Antibody Fv design against a Bacteroidota acyl carrier protein

The binder, an antibody Fv, covers a largely helical face of an acyl carrier protein from Bacteroidota, where exposed hydrophobic side chains lie between acidic patches and beside a short loop. Every structure and binding outcome described here comes from computational prediction, and none has been measured.

Target sequence: MENKTNQRTLYKVLRKTGVRRDRIKLEASFTDDLNFDQVDWALFVFYLEGLFKIQLEDQEITELSLVNDTLEIVNKRTKVEFS

Starting Fv: VH: QVQLVQSGAEVKKPGSSVKVSCKASGGSISDFLISWVRQAPGQGLEWMGWILLSEDLSNYAQKFQGRVIITADESSNTAYMELNSLKSEDTAVYYCAKRIPFTADDRDAPVKGPFDIWGQGTMVTVSS VL: DIVLTQTPLSLPVSLGDQASISCRSSQSLVNPKLLIQLHWYLQKPGQSPKLLIYKVSNRFSGVPDRFSGSGSGTDFTLKISRVEAEDLGVYFCSQSRLSSRVTFGAGTKLELK

Computed backbone of the complex, before any changes:
């Protein structure tokens, strides 16, 4: 439920960063599959924080490897507070 | 040339709210990454948050999360910062500032640049 | 957060002196993922900050060549080769991270002896 909404938003973040729709998969590696350089990381984190209304820590960004790693972080940070 | 002109000084009571305006000229506010930074008397600079209206995105420093609302209006070419539940510690000069887009090779990013254009500042005094 | 520590906090000078201001970051600003950049601003009395140096060593438009920036890693320096009266004020270093996190040093006040 909430994971599906966050996944759609994360895929939007990736598209705004410039990742082609057909390359976006949860198991994709930012470096090996998506070829992120420093500008891609800057754009990705900008849109990620903007769309999810969160702030990542440096260590969280440094440790990202797969797209799914990002989904795990945002799911922890965006849990509904009215449940 | 781009200019940012802010609203005038305000005196507020604790527990109230303030809304500071930042009018742009020489470009569209919707295309600028506008940040808000404050400076308490005799103190350094403290970043509060940003807005990019063209993307309908904003983000706030954790310290201000829940108290600050940053908005912008394209028709008036004006950005706004509203700070709620004011305390005496919120007495400061509040600045809006535009960031230079980051460029690497031939790509622009709306992030990482320094603040090249600053508003003149708005003094907000919170006292009983 | 990255903490920027400036030294000295107050720097008394005579006009014509060379001045040197240090900014030390709590973490290296070199990172393969994070495009962390170091900038310098001058705030003259009663004015808003103005950009002087961006990306360590680049002078912003209109900044005189007596200002220079240098450094790498954790240690950065702003130098003024010959201080003029219009140079008096408070100098801030700042680091730019990804869009959400900007931090500033506490400032160095350049003032007449």
């Amino acid at each position: 439920m909430e994971n599906k909404t966050n996944q759609r938003t994360l895929y939007k973040v990736l598209r705004k960063t410039g990742v082609r729709r057909d390359r976006i998969k949860l198991e994709a590696s930012f470096t090996d599959d998506l070829n992120f350089d420093q500008v891609d990381w800057a754009l990705f984190v900008f849109y990620l924080e903007g769309l999810f209304k969160i702030q990542l820590e440096d260590q969280e960004i440094t440790e990202l490897s797969l797209v799914n790693d990002t989904l795990e972080i945002v799911n922890k940070r965006t849990k509904v507070e009215f449940s | 040339q781009v200019q940012l002109v802010q609203s005038g000084a305000e005196v507020k009571k604790p527990g109230s709210s303030v809304k500071v305006s930042c009018k742009a000229s020489g470009g569209s506010i919707s295309d600028f990454l506008i940040s808000w930074v404050r400076q308490a008397p005799g103190q350094g600079l403290e970043w509060m948050g940003w807005i990019l209206l063209s993307e309908d995105l904003s983000n706030y420093a954790q310290k201000f999360q829940g108290r600050v609302i940053i908005t912008a209006d394209e028709s008036s070419n004006t950005a706004y910062m509203e700070l709620n539940s004011l305390k005496s510690e919120d007495t400061a000069v509040y600045y809006c500032a535009k960031r230079i887009p980051f460029t690497a090779d031939d790509r622009d990013a709306p992030v990482k640049g320094p603040f090249d254009i600053w508003g003149q500042g708005t003094m907000v005094t919170v006292s009983s | 957060d990255i903490v920027l520590t400036q030294t000295p906090l107050s720097l008394p000078v005579s006009l014509g002196d060379q001045a040197s201001i240090s900014c030390r970051s709590s973490q290296s600003l070199v990172n393969p993922k994070l495009l962390i950049q170091l900038h310098w601003y001058l705030q003259k009395p009663g004015q808003s900050p103005k950009l002087l140096i961006y990306k360590v060593s680049n002078r912003f438009s209109g900044v005189p060549d007596r200002f220079s920036g240098s450094g790498s890693g954790t240690d950065f320096t702003l130098k003024i080769s010959r201080v003029e009266a219009e140079d008096l004020g408070v100098y801030f270093c700042s680091q730019s991270r990804l869009s959400s996190r900007v931090t500033f040093g506490a400032g160095t006040k350049l003032e007449l002896k």

Binder residues are marked HC (heavy chain) or LC (light chain), and unmarked residues belong to the target. Numbering is sequential along each chain and follows no antibody scheme. Each step is made on, and compared with, the baseline, meaning the best design so far.

Step 1. HC R107S replaces a CDR-H3 arginine that forms salt bridges with Asp37 and Asp40 and rests against Val39. The prediction is essentially unchanged, and the baseline stays. The serine makes no lasting contact, and HC Phe102 also leaves Val39. These salt bridges appear dispensable, perhaps because exposed charges are nearly as well satisfied by water.

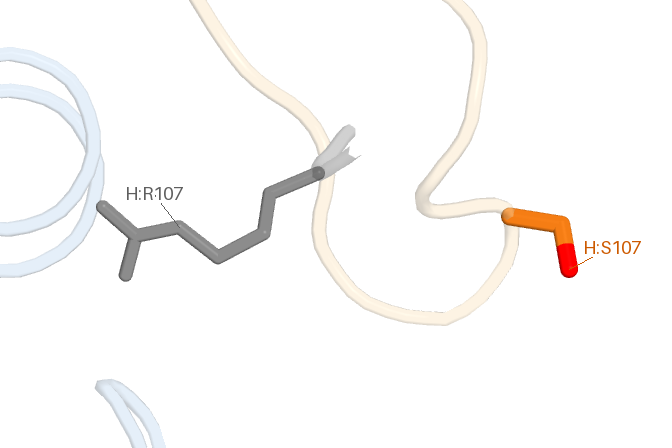
HC R107S, with the old binder laid onto the new pose and the old side chain gray, the new one orange, and no target residue (blue in these close-ups) near enough to draw. Throughout, dashed lines are the polar contacts of just the one model drawn; some don't hold up in repeat predictions, and the text doesn't count them.

Step 2. HC V111W is combined with LC L34R. The CDR-H3 valine touches Ala42 and Phe46, while the CDR-L1 leucine lies against Asp58 and Ile61. The modelled interface neither improves nor deteriorates, so both changes are dropped. The tryptophan keeps only Phe46, and the arginine gives up Ile61 while forming a salt bridge with Asp58. Nearby CDR-H3 contacts with Val39 and Leu43 disappear, so gains and losses may cancel.

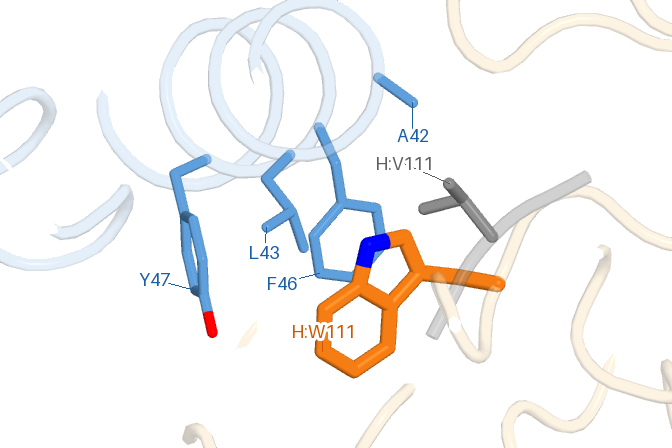
HC V111W with target Ala42, Leu43, Phe46 and Tyr47.

Step 3. LC N31Q/K33Y alters CDR-L1. The asparagine only grazes Thr62, whereas the lysine lies along Trp41, Ile61 and Thr62 and hydrogen-bonds to the backbone of Thr62 and Leu64. The pair comes out level in the prediction and is not kept. The glutamine is free of the target, and the tyrosine retains only Trp41. Aromatic packing might offset the lost hydrogen bonds, but the contacts do not settle this.

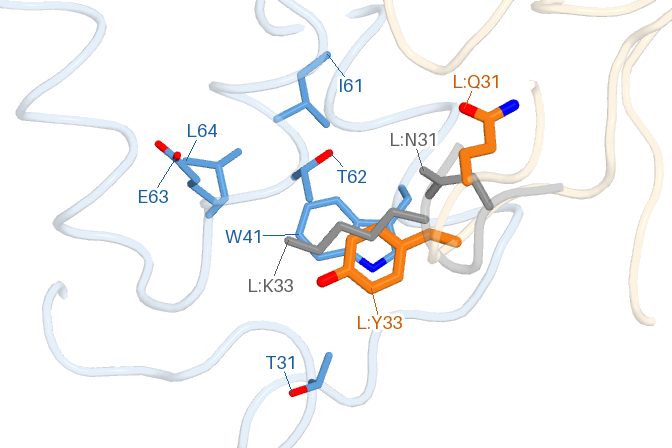
LC N31Q/K33Y with target Trp41, Ile61, Thr62 and Leu64.

Step 4. HC L33D/D56E changes a CDR-H1 leucine that touches Phe46 and a CDR-H2 aspartate at the fringe of Lys53. Predicted stability stays about the same, as does the baseline. The new aspartate makes no contact, the glutamate remains marginal, and HC Leu52 loses Phe46 too. Several other binder residues surround that ring, which may make these leucine contacts redundant.

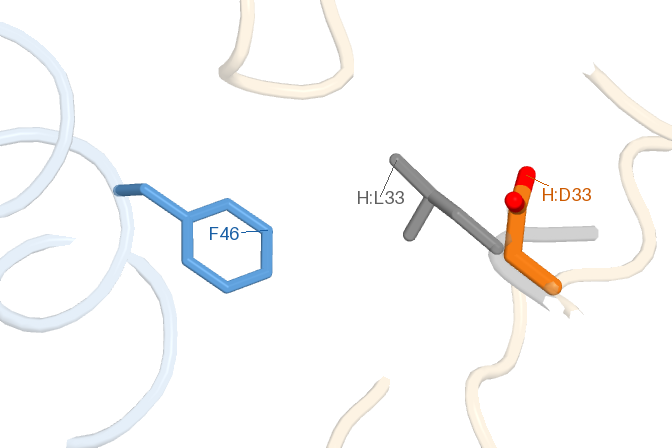
HC L33D with target Phe46.

Step 5. LC P32E replaces a CDR-L1 proline that just brushes Gln38. The prediction shows no real difference, and the change is set aside. The glutamate is equally peripheral, although LC Leu34 picks up Thr62. A side chain this far toward the edge probably has little to gain or lose.

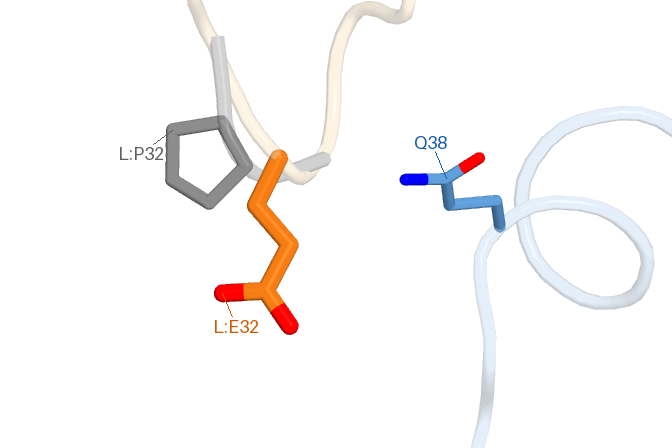
LC P32E with target Gln38.

Step 6. HC F102R accompanies LC R97E. The CDR-H3 phenylalanine rests on Val39, and the CDR-L3 arginine leans on Asp58 and forms a salt bridge with it. Together the changes are predicted to destabilize the complex and are rejected. HC Arg102 finds no partner, LC Glu97 puts a negative charge beside Asp58, and CDR-H3 loses contacts with Leu43 and Phe46. Charge repulsion is a plausible cause, though neither change is tested alone.

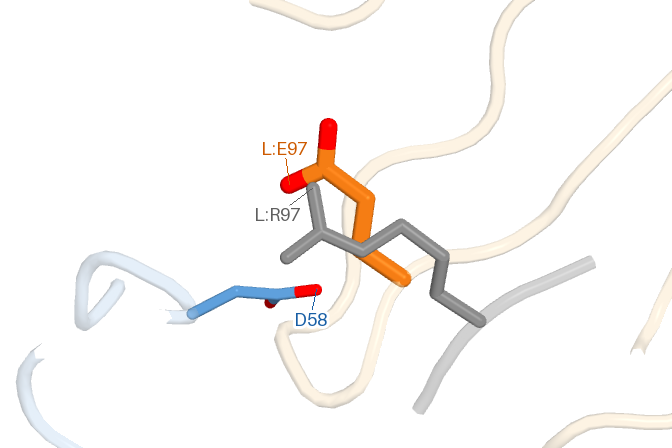
LC R97E with target Asp58.

Step 7. LC L98F enlarges a CDR-L3 leucine seated against Ala42 and Val45. The modelled interface holds steady, and the baseline keeps its leucine. The ring retains Val45 and exchanges Ala42 for Ile61. This looks like an even trade on a patch that accepts either hydrophobic side chain.

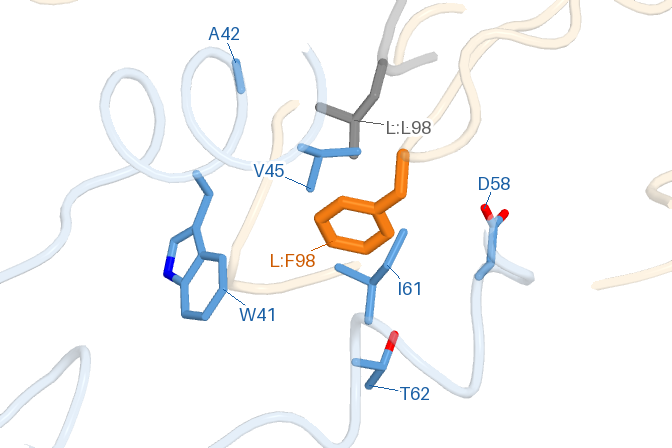
LC L98F with target Ala42, Val45 and Ile61.

Step 8. LC K33R substitutes the lysine that runs along Trp41, Ile61 and Thr62 and bonds to the backbone of Thr62 and Leu64. This change is predicted to stabilize the complex, and it enters the baseline. The arginine keeps the same packing, with hydrogen bonds now to the backbone of Ile61 and Leu64, and LC Leu34 gains Thr62. Its flat guanidinium group probably suits carbonyls at a helix end, since it can donate in several directions while the side chain stays against Trp41.

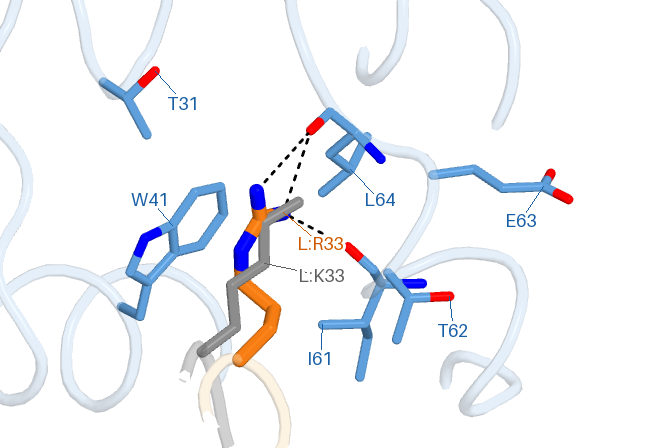
LC K33R with target Trp41, Ile61, Thr62 and Leu64.

Step 9. HC S58P/P110L changes a CDR-H2 serine whose backbone hydrogen-bonds to Lys53 and a CDR-H3 proline that sits against Phe46. The variant comes out behind in the prediction and is discarded. The new proline only skims Gly50, the leucine makes no contact, and HC Asn59 loses its bonds to the backbone of Glu49 and Ile54. Adding one proline and removing another could reshape both loops, so the cost cannot be assigned to either.

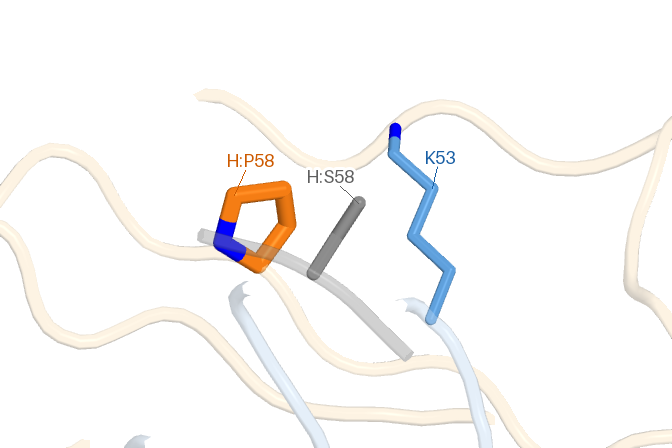
HC S58P with target Lys53.

Step 10. LC L34P/S100K replaces the leucine touching Asp58, Ile61 and Thr62 and a CDR-L3 serine that hydrogen-bonds to Glu49 through both side chain and backbone. The modelled interface deteriorates sharply, and the baseline stands. The proline touches Gln38 instead, while the lysine fails to engage Glu49 despite its opposite charge. The lysine may be too long for this close approach, or the proline may distort CDR-L1.

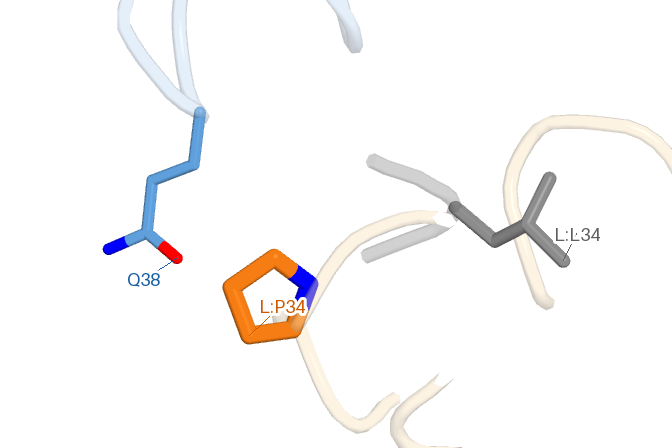
LC L34P with target Gln38, the old binder laid onto the new pose.

Step 11. HC F102L is paired with LC R101Y. The phenylalanine now touches Gln38 and Val39, and the CDR-L3 arginine forms a salt bridge with Glu57 while lying against and hydrogen-bonding to Gln55. The prediction puts the pair behind, so neither is retained. Both new side chains lose touch with the target, and HC Asn59 loses its bond to Gln55. The arginine is the likelier loss, because the phenylalanine left Val39 without penalty in steps 1 and 2.

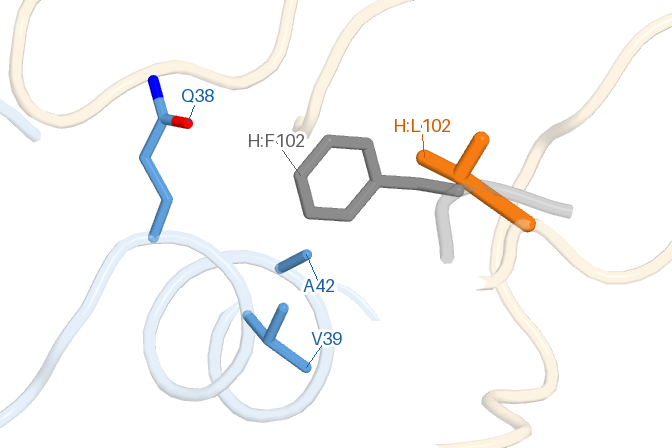
HC F102L with target Gln38, Val39 and Ala42.

Step 12. HC L52N comes with LC R97S, replacing a CDR-H2 leucine against Phe46 and the arginine paired with Asp58. The result is a tie in the prediction, leaving the baseline in place. The asparagine still touches Phe46, and the serine hydrogen-bonds to Asp58, while CDR-L1 loses its packing against Asp58 and Ile61. A neutral donor seems able to stand in for this salt bridge.

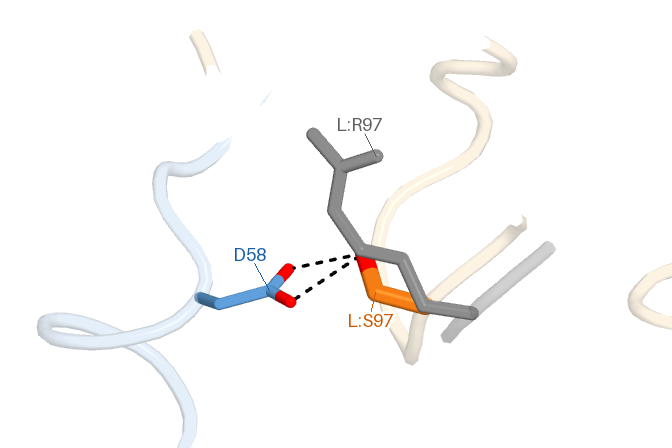
LC R97S with target Asp58.

Step 13. HC L57Y is joined by LC R97N. The CDR-H2 leucine nestles among Phe46, Tyr47, Gly50 and Leu51, and the arginine is again the partner of Asp58. These changes are predicted to destabilize the complex greatly and are not adopted. The tyrosine bonds to the Phe46 backbone and keeps Phe46 and Gly50, but loses Tyr47 and Leu51. The asparagine bonds to Asp58 much as serine did in step 12, so suspicion falls on the tyrosine, whose rigid ring may fit poorly in the shallow hollow over Gly50.

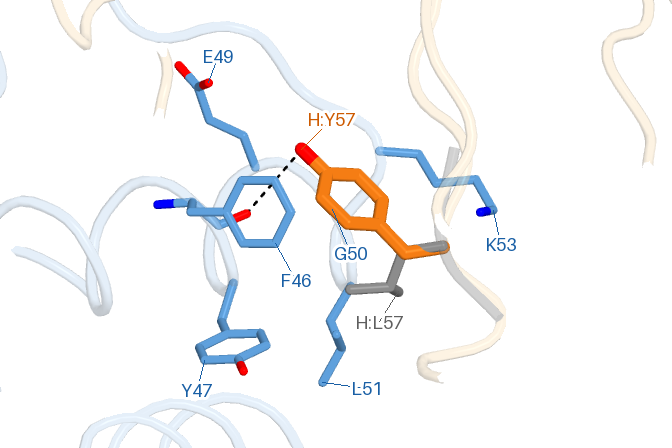
HC L57Y with target Phe46, Tyr47, Gly50 and Leu51.

Step 14. LC R33Y/R101N replaces the arginine lying along Trp41 and bonded to the Ile61 and Leu64 backbone, together with the one holding Gln55 and Glu57. The design falls far behind in the prediction, and both arginines stay. The tyrosine touches Trp41 and Thr62 without backbone bonds, and the asparagine bonds to Gln55 but misses Glu57. Tyrosine roughly matched lysine in step 3, so the drop may combine losing the gain of step 8 with a weaker hold on the Gln55 loop.

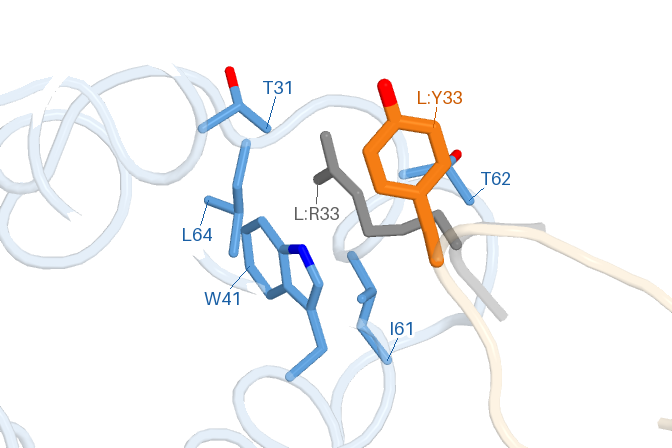
LC R33Y with target Trp41, Ile61, Thr62 and Leu64.

Step 15. HC N59Q is made alongside LC R101S. The CDR-H2 asparagine hydrogen-bonds to Gln55 and the backbone of Glu49 and Ile54, next to the arginine's contacts with Gln55 and Glu57. The modelled interface deteriorates, and the pair is dropped. The glutamine keeps only the Ile54 bond, and the serine scarcely reaches Gln55. Both changes thin the same polar network, which probably depends on side chains of matching length.

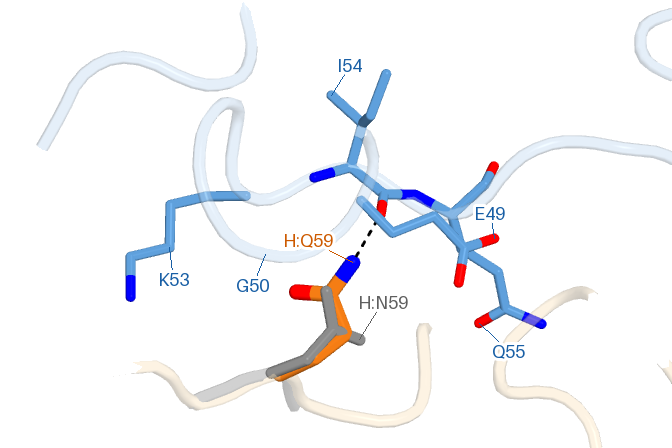
HC N59Q with target Glu49, Ile54 and Gln55.

Step 16. HC A109V and LC S100T enlarge a CDR-H3 alanine touching Ala42 and Leu43 and the serine bonded to Glu49. The pair comes out ahead in the prediction and joins the baseline. The valine keeps the alanine's partners, while the threonine preserves the Glu49 bonds and adds packing against Phe46 and Glu49, although CDR-H2 loses some contact with Phe46 and Tyr47. Small branched side chains may fill spare room here, but their separate contributions are unknown.

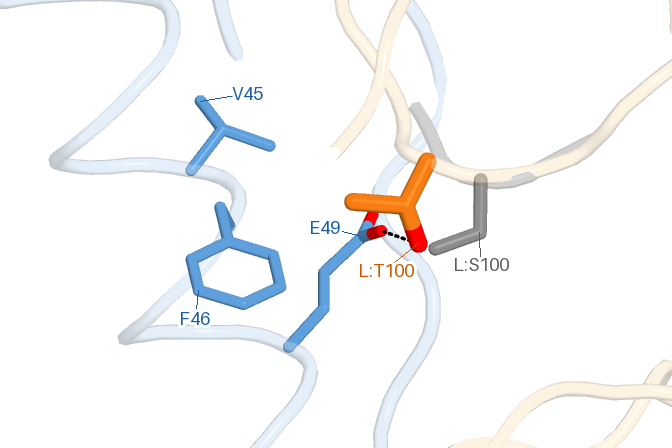
LC S100T with target Val45, Phe46 and Glu49.

Step 17. LC L34A trims a leucine whose contact in this baseline is a hydrogen bond from its backbone to Gln38. The prediction is effectively unmoved, so the leucine remains. Alanine keeps that bond, although CDR-L3 loses hydrogen bonds to Asp58 and Glu49. The side chain here seems to contribute little in this pose.

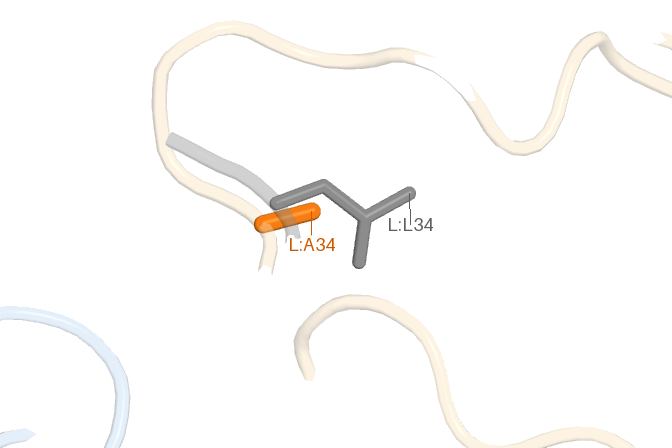
LC L34A, with no target residue near enough to draw.

The best design is the one from step 16, carrying HC A109V and LC K33R/S100T. It comes out far ahead of the starting Fv in the prediction, and its interface is modelled with confidence.

Final Fv: VH: QVQLVQSGAEVKKPGSSVKVSCKASGGSISDFLISWVRQAPGQGLEWMGWILLSEDLSNYAQKFQGRVIITADESSNTAYMELNSLKSEDTAVYYCAKRIPFTADDRDVPVKGPFDIWGQGTMVTVSS VL: DIVLTQTPLSLPVSLGDQASISCRSSQSLVNPRLLIQLHWYLQKPGQSPKLLIYKVSNRFSGVPDRFSGSGSGTDFTLKISRVEAEDLGVYFCSQSRLSTRVTFGAGTKLELK

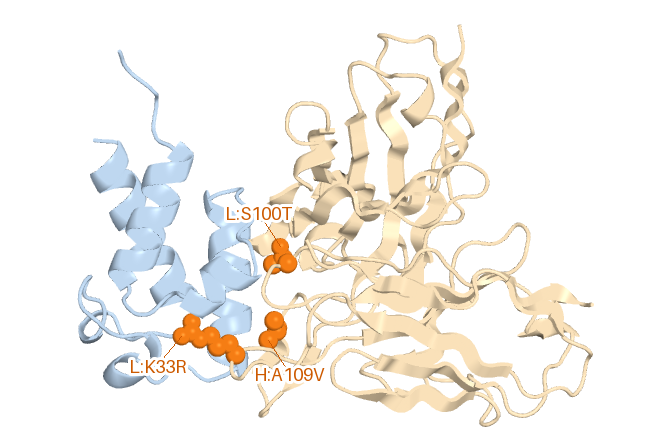
The whole final complex, with the target pale blue, the binder pale orange and the side chains that differ from the start shown as orange spheres.

The predictions favor a binder that covers the hydrophobic patch around Phe46 with compact side chains and holds its borders with hydrogen bonds. That means leucine at HC 57 over Gly50, valine at HC 109 against Ala42 and Leu43, and threonine at LC 100 between Phe46 and Glu49. At the borders they favor arginine at LC 33 for Trp41 and the backbone around Ile61, and asparagine at HC 59 with arginine at LC 101 for the loop from Ile54 to Glu57. Of these preferences, only LC Arg33 rests on an isolated change.

The salt bridges to Asp37, Asp40 and Asp58 appear less important, and LC 32 and LC 98 tolerate the substitutions tried. Judging from paired changes, the predictions argue against an acid facing Asp58, tyrosine at HC 57, lysine at LC 100, replacing LC Arg101, and adding or removing prolines at HC 58, HC 110 or LC 34.